User: The target is a DUF4268 domain-containing protein from the Terrabacteria group.

Target sequence: MAARGKGVGVLTRRDFFGDLADAARRQLPVERQEFETRQTMNLLKVHYGANYRIHYEIWINAEKQQIEVGLHFEDGPASTARLLTHFDAAILEIKHELGAQVELERWTLSWGHLFELHEVEPLTPLFAEQLAGRLVRFIDVLQPMLEEGYELGLAPRTPHPSTFHERFRGRGRRG

Starting binder sequence: MEYKEIFLRSSRDKQKRVLSRLIDDYFEDDPEAIEALNEILEDPTDEKIEEFFNKFGDELEEILV

Structure prediction before any mutation:
């Protein structure tokens, strides 16, 4: 007895996020494939253009045993408030396209997000593909609305300056 | 200090979400901050949270404002 499940693709978080980002890139139309990513241990961010503070993300929230898929507004309270109003005006269309489970929330004065929650599952390539599918749907539906927001001046295309981030130029060394 | 007071009036669940996100995103290269945040997550109190905001106030203002 006691064959162990081996070789089933339970991935490290790093490889899981890599697979997820690769799958999302492949599923997107070519004009959306040029996004940048940033990873931490539990967080994958995806953004277009220079304003990395407004980004899509997959967050493995160990505290709550949940995974969030979302679009985050984190470039200061004024742009966050304006973007929240902008997306709220379209919330019925967004729920129609993405599902009723998608919610828009002000998280802090400076942070807002439009998001959905998933239960944590083993971090397999199949699960990465499933979450990538949702990320792709978020991008497909929300990125045109976000670009309209930039055109209307609701958020800057470059992030507000931050001395915190400027202290870690180059490769992002750890401390 | 408006954002600190709003934060302190939030539920413990929301506080833990924000603090967990700070660990995972903004303070990953600061072991002192990570240690303090983990101590709050293990046993949150207003006093620990205020101490963190006081000690890392400049960083938190740049992150949250």
């Amino acid at each position: 007895m006691a064959a162990r499940g081996k070789g089933v693709g339970v991935l490290t978080r790093r490889d899981f996020f890599g697979d997820l980002a690769d799958a999302a890139r492949r599923q997107l139309p070519v004009e959306r494939q040029e996004f940048e990513t940033r990873q931490t241990m539990n967080l994958l961010k995806v953004h277009y253009g220079a304003n990395y503070r407004i980004h899509y993300e997959i967050w493995i929230n160990a505290e709550k045993q949940q995974i969030e898929v979302g679009l985050h507004f984190e470039d200061g309270p004024a742009s966050t408030a304006r973007l929240l109003t902008h997306f709220d005006a379209a919330i019925l269309e967004i729920k129609h396209e993405l599902g009723a489970q998608v919610e828009l929330e002000r998280w802090t004065l400076s942070w807002g997000h439009l998001f959905e929650l998933h239960e944590v599952e083993p971090l397999t390539p199949l699960f990465a593909e499933q979450l990538a599918g949702r990320l792709v749907r978020f991008i497909d539906v929300l990125q045109p609305m976000l670009e309209e927001g930039y055109e209307l001046g609701l958020a800057p295309r470059t992030p507000h300056p931050s001395t915190f981030h400027e202290r870690f130029r180059g490769r992002g060394r750890r401390g | 200090m408006e954002y600190k007071e709003i934060f302190l009036r939030s539920s413990r669940d929301k506080q833990k979400r924000v603090l967990s996100r700070l660990i995972d995103d903004y303070f990953e290269d600061d072991p002192e901050a990570i240690e303090a945040l983990n101590e709050i997550l293990e046993d949150p109190t207003d006093e620990k949270i205020e101490e963190f905001f006081n000690k890392f106030g400049d960083e938190l203002e740049e992150i949250l404002v």

Expert: The structures and binding effects discussed here are a model's predictions, plausible estimates rather than measurements.

User: What happens with Asp43 to Asn, in a binder loop?

Expert: The candidate is predicted to bind more tightly and becomes the parent sequence. Neither side chain has a lasting contact with the target, so any benefit of removing the charge is presumably indirect. Elsewhere, binder Tyr26 gains a hydrogen bond to target His165, and binder Phe27 settles against target Phe168.

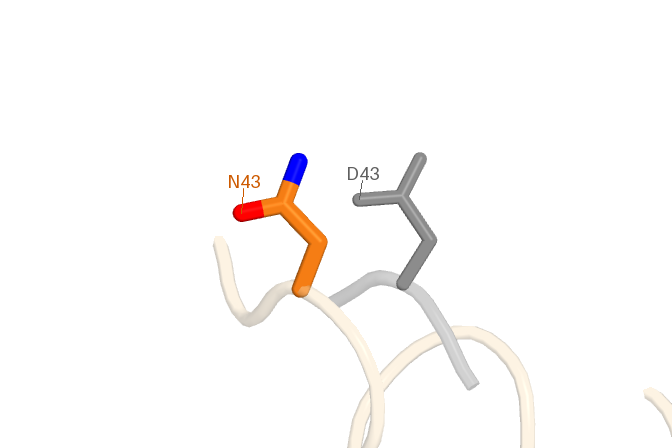
Binder Asp43 to Asn, with the old side chain gray and the new one orange; target residues, blue in close-ups, are too distant to appear here. The close-ups each come from a single predicted structure, whose polar contacts are dashed; the text goes by what most predictions agree on, which may be fewer bonds.

User: And Leu41 to Lys, in the binder's third helix?

Expert: It comes out ahead in the prediction, so Lys41 joins the parent sequence. Leucine makes no consistent target contact, whereas the long, positive lysine lies against target Glu63 and forms a salt bridge with it. That pairing plausibly outweighs losses elsewhere, including the contact of binder Tyr26 with target Trp111.

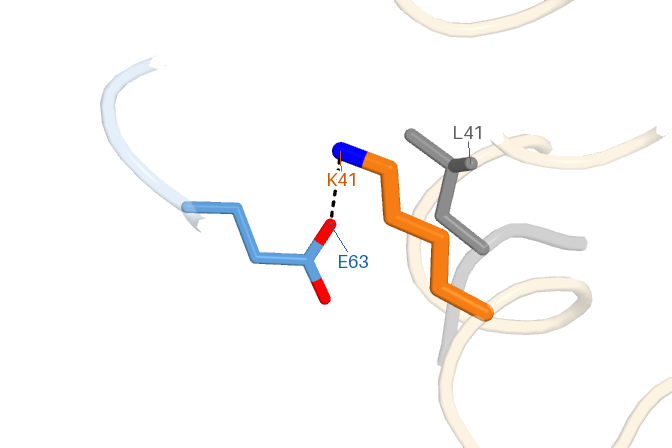
Binder Leu41 to Lys, beside target Glu63.

User: What about Glu62 to Tyr, in the binder's fourth helix?

Expert: Predicted binding is about the same, and the parent sequence stays. Glutamate rests against target Phe164 and hydrogen-bonds to its backbone. Tyrosine instead touches target His160, while its own backbone bonds to target Ser110, apparently an even trade.

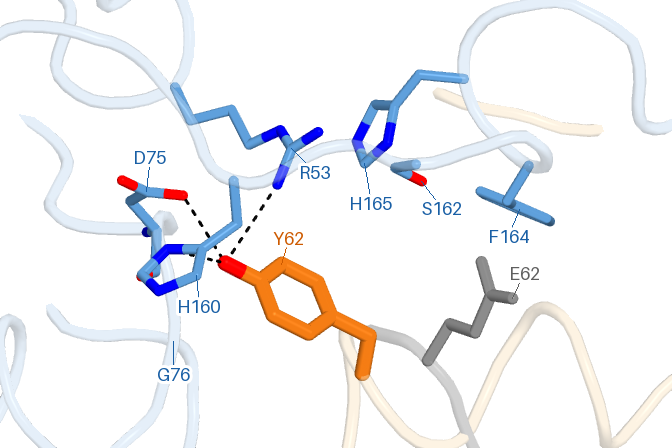
Binder Glu62 to Tyr, with target residues including His160, Ser162, Phe164 and His165.

User: How does Asp25 to Tyr fare, in the binder's second helix?

Expert: It is predicted to bind much more weakly and is dropped. Aspartate forms salt bridges with target Arg38 and Lys45 and touches target Leu43, though it also sits near the like charge of target Glu74. The candidate cannot be placed reliably on the target, so its contacts are unknown. A bulky, neutral ring probably suits this positive patch poorly.

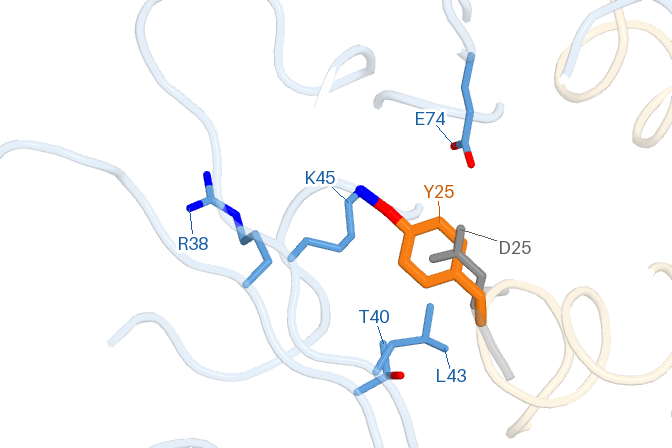
Binder Asp25 to Tyr, among target Arg38, Thr40, Leu43, Lys45 and Glu74.

User: Next door in the binder, what does Tyr26 to Ile do?

Expert: The candidate comes out level in the prediction, leaving the parent sequence as it is. Tyrosine lies against target Phe164 and His165, and isoleucine keeps only Phe164. A smaller hydrophobic side chain seems sufficient here.

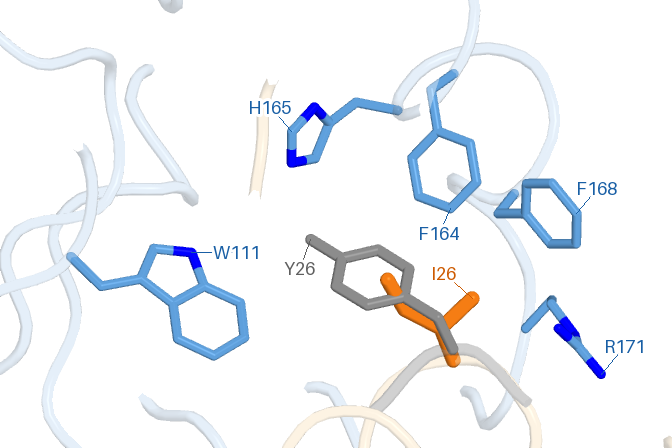
Binder Tyr26 to Ile, near target Trp111, Phe164, His165 and Phe168.

User: What about Arg21 to Met, in the same binder helix?

Expert: This mutation falls far behind in the prediction and is not kept. Arginine lies against target Leu43, Trp59, Trp107 and Trp111 and forms salt bridges with target Glu57 and Glu74, despite the positive target Lys45 nearby. With methionine, no dependable binding arrangement emerges. It offers a long nonpolar chain but no polar tip, which may leave the site's charged groups without a partner.

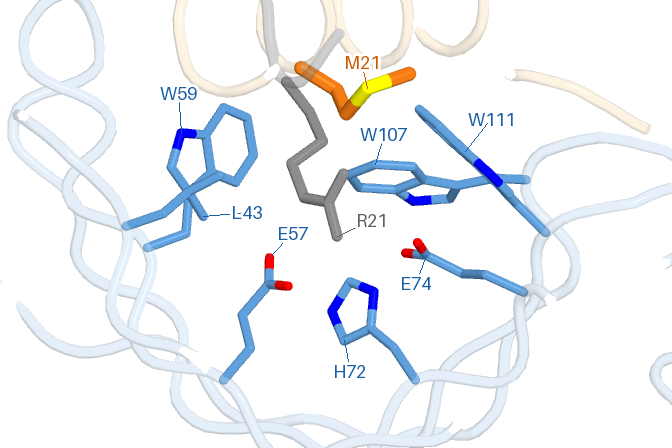
Binder Arg21 to Met, overlaid on the parent's pose, with target residues including Glu57, Trp59, Glu74 and Trp107.

User: Suppose the binder takes both Arg17 to Tyr, in the second helix, and Leu64 to Ile, in the fourth?

Expert: Much weaker binding is predicted, and neither mutation is carried forward. Arg17 forms a salt bridge with target Glu105 and rests on target Trp107, while tyrosine only grazes target Trp59, Lys64 and Trp107. Binder Asp13, Lys14 and Val18 also lose contacts. Ile64 preserves leucine's contact with target Trp111, so position 17 is the likelier cause, although the pair cannot be separated.

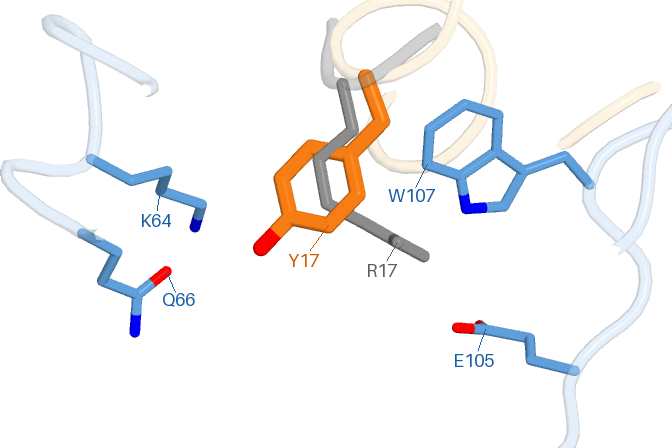
Binder Arg17 to Tyr, near target Lys64, Gln66, Glu105 and Trp107.

User: And Lys14 to Gly, in the binder's second helix?

Expert: The prediction puts it far behind the parent sequence, which stands. Lysine hydrogen-bonds to the backbone of target Arg106, while glycine makes no lasting contact. Glycine also tends to destabilize helices, which may add to the cost. New hydrogen bonds from binder Arg21 and Tyr26 do not make up the difference.

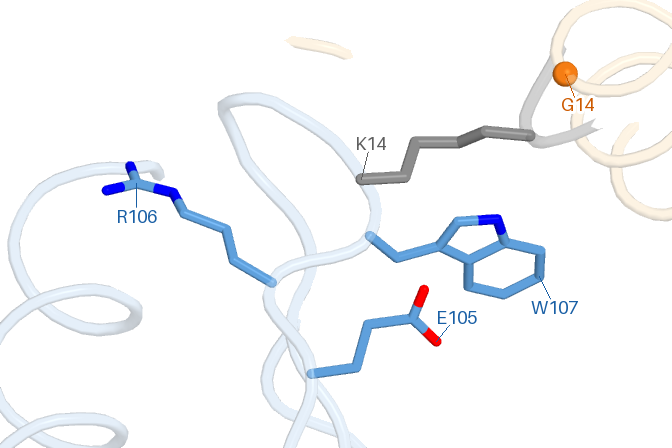
Binder Lys14 to Gly, beside target Glu105, Arg106 and Trp107.

User: Back at binder position 26, what about Tyr26 to Trp?

Expert: The candidate is predicted to bind far more weakly and is set aside. Tryptophan keeps tyrosine's contact with target His165 but trades target Phe164 for Phe168. Since isoleucine holds on to Phe164 and is tolerated, that contact may matter, or the larger ring may simply fit badly.

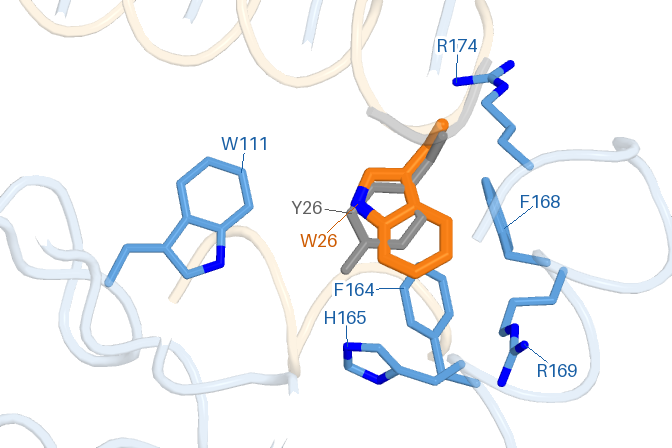
Binder Tyr26 to Trp, with target residues including Trp111, Phe164, His165 and Phe168.

User: How does the binder do with Glu62 to Gln?

Expert: There is no real change in predicted binding, so Glu62 remains. Glutamine gives up the contacts with target Phe164 and, like tyrosine, bonds through its backbone to target Ser110. Both substitutions suggest that the negative charge here is dispensable.

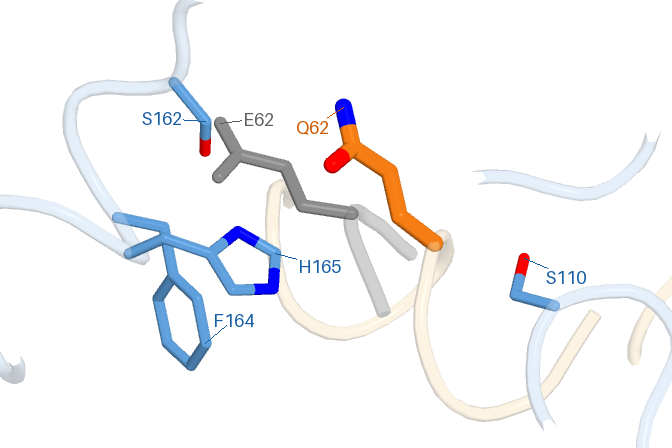
Binder Glu62 to Gln, near target Ser110, Ser162, Phe164 and His165.

User: What about Ile6 to Phe, in the binder's first helix, together with Ala36 to Met, in its third?

Expert: The pair is predicted to bind more tightly, and both mutations enter the parent sequence. Isoleucine touches only target Leu109, whereas phenylalanine's broad ring spreads across target Arg106, Thr108 and Leu109. Binder Glu2 and Tyr3 now meet target Leu109 too. Position 36 has no regular target contact before or after, so Phe6 is the more plausible contributor, though neither mutation is tested alone.

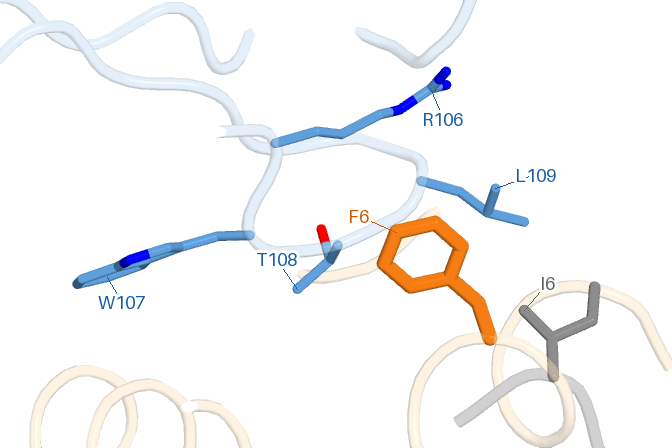
Binder Ile6 to Phe, against target Arg106, Trp107, Thr108 and Leu109.

User: And Ser20 to Ala, in the binder's second helix, with Pro44 to Ile, in a loop?

Expert: This candidate comes out behind in the prediction and is not adopted. Alanine still touches target Trp59, but it lacks the hydroxyl with which serine hydrogen-bonds to target Glu63. That loss could explain the result. Position 44 stays off the interface, but replacing a loop proline could also affect the binder's shape.

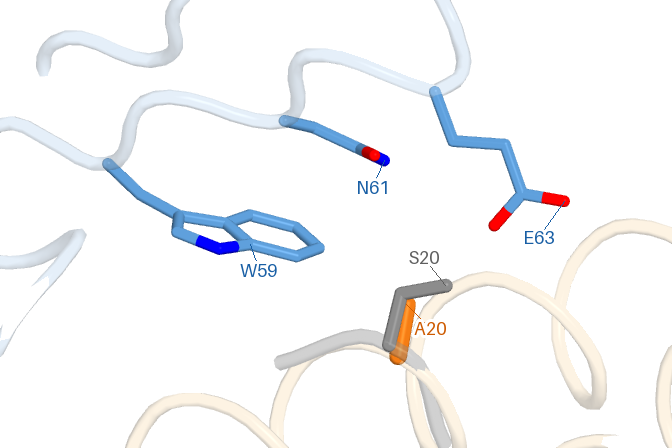
Binder Ser20 to Ala, near target Trp59, Asn61 and Glu63.

User: What does Arg21 to Ser do in the binder?

Expert: It is predicted to bind about as well as the parent sequence, which keeps Arg21. Arginine's salt bridges and most of its nonpolar contacts disappear, but serine hydrogen-bonds to target Lys45 and Glu74 and touches target Trp111. The binder also shifts, with its Arg17 giving up target Glu105 and meeting target Leu43. Methionine's poor result, on an earlier parent sequence, suggests that polarity matters more here than length.

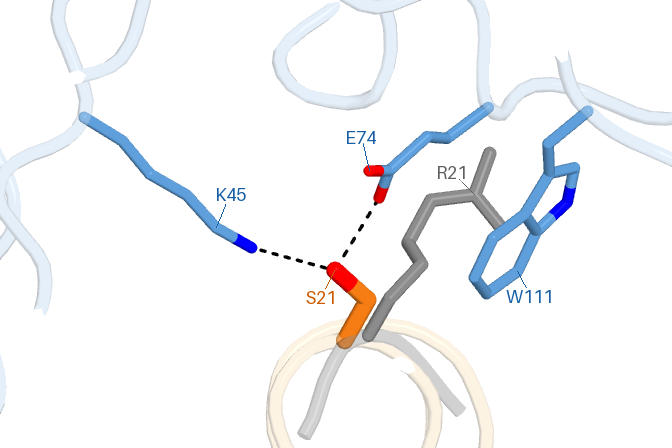
Binder Arg21 to Ser, with the old binder overlaid on the new pose, near target Lys45, Glu74 and Trp111.

User: What about Glu39 to Ser, in the binder's third helix?

Expert: The prediction is essentially unchanged, and so is the parent sequence. Neither residue engages the target consistently, and a new contact between binder Val65 and target His160 brings no evident benefit.

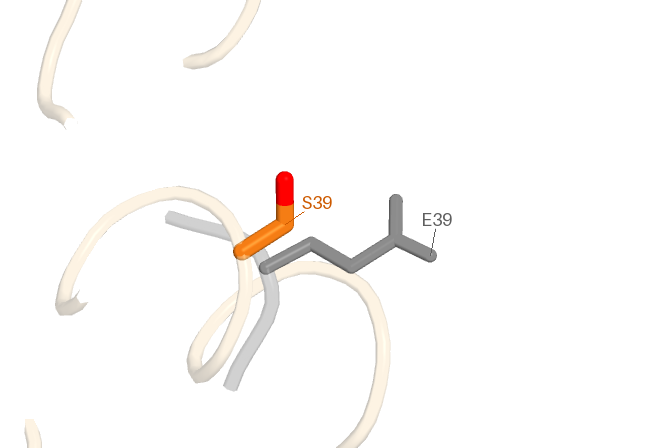
Binder Glu39 to Ser, with no target residue near enough to show.

User: And Glu59 to Trp, in the binder's fourth helix?

Expert: The two sequences come out even in the prediction, so the mutation is left out. Glutamate only brushes target Phe164, while tryptophan lies against both Phe164 and Arg167 of the target. The contacts do not explain why the added surface fails to help.

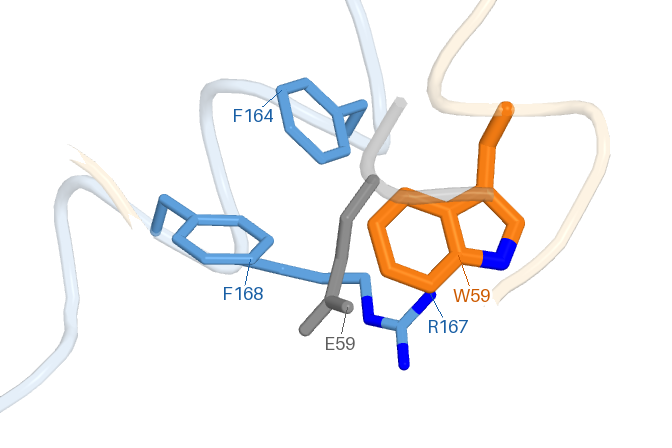
Binder Glu59 to Trp, with the old binder overlaid on the new pose, near target Phe164, Arg167 and Phe168.

User: How about Leu8 to Phe, in the binder's first helix?

Expert: Predicted binding holds steady, and Leu8 stays. Neither side chain makes a lasting target contact. Gains and losses elsewhere seem to cancel, with binder Tyr26 reaching target His165 and binder Tyr3 leaving target Leu109, for example.

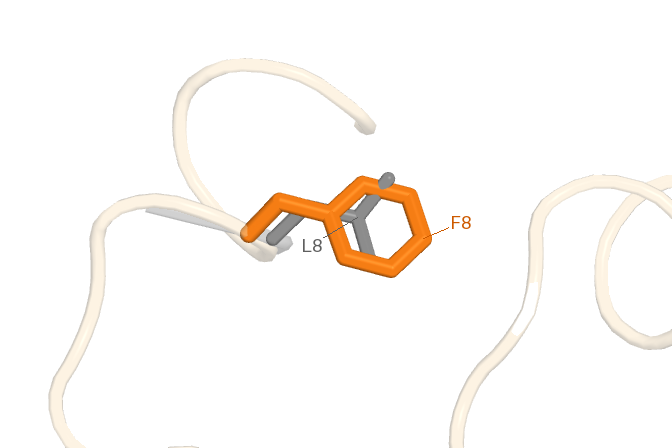
Binder Leu8 to Phe, with no target residue within drawing range.

User: What happens with Phe6 to Arg in the binder?

Expert: The candidate is predicted to bind more weakly, so Phe6 is retained. Arginine touches target Leu109 but loses phenylalanine's contacts with target Arg106 and Thr108, and the binder shifts position. Like isoleucine, it covers less of this patch, which supports the idea that a broad ring fits best.

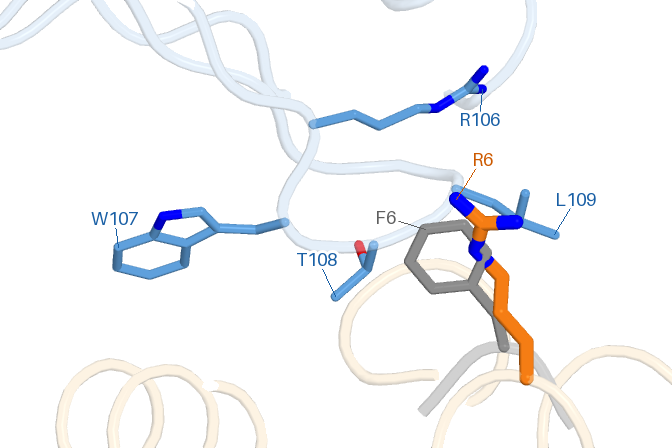
Binder Phe6 to Arg, beside target Arg106, Trp107, Thr108 and Leu109.

User: And Ser20 to Ala combined with Glu39 to Ser in the binder?

Expert: The combination ends up behind in the prediction, and the parent sequence stands. Alanine again keeps target Trp59 but loses the hydrogen bond to target Glu63, while position 39 stays off the interface. Because Glu39 to Ser is neutral alone and both Ala20 candidates trail, the missing hydroxyl is the likely cause.

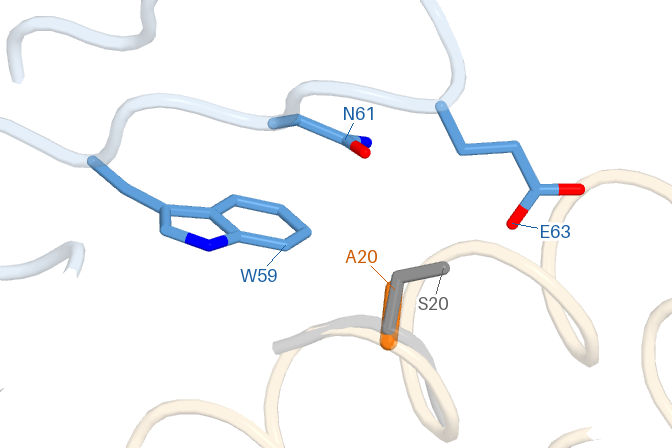
Binder Ser20 to Ala in this combination, with target Trp59, Asn61 and Glu63.

User: Which sequence is best overall?

Expert: It is the one carrying Ile6 to Phe, Ala36 to Met, Leu41 to Lys and Asp43 to Asn. It is predicted to bind much more tightly than the starting binder, with a confidently modelled interface.

Final binder sequence: MEYKEFFLRSSRDKQKRVLSRLIDDYFEDDPEAIEMLNEIKENPTDEKIEEFFNKFGDELEEILV

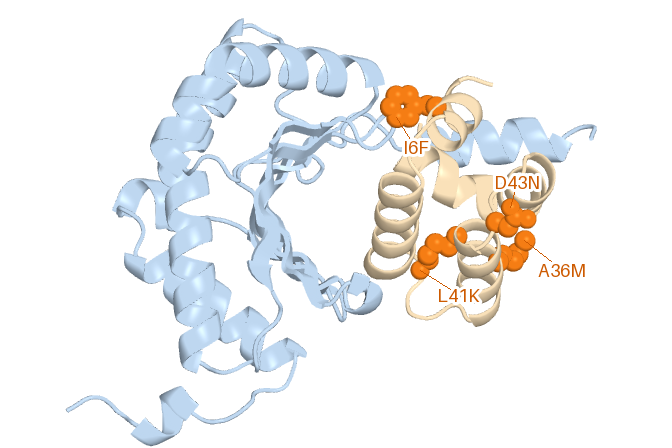
The final complex, with the target pale blue, the binder pale orange and the side chains that differ from the start as orange spheres.

User: What does this target want from a binder?

Expert: The predictions favor a second helix that matches the target's charges while lying against target Trp59, Trp107 and Trp111. That means binder Lys14 bonding to the backbone of target Arg106, binder Asp25 pairing with target Lys45, and probably binder Arg17 pairing with target Glu105. Binder position 21 favors a polar group facing target Glu74, either arginine or, with a shifted fit, serine.

Around this core, they favor binder Ser20 and Lys41 engaging target Glu63, and an aromatic ring at binder position 6 over target Arg106, Thr108 and Leu109. Binder position 26 accepts tyrosine or isoleucine, and Asn43 is preferred to aspartate for reasons that remain unclear. The substitutions tried at binder positions 8, 39, 59 and 62 make little difference.

In the binder, the predictions argue against glycine at 14, methionine at 21, tyrosine at 25, tryptophan at 26 and arginine at 6, and probably against tyrosine at 17 and alanine at 20.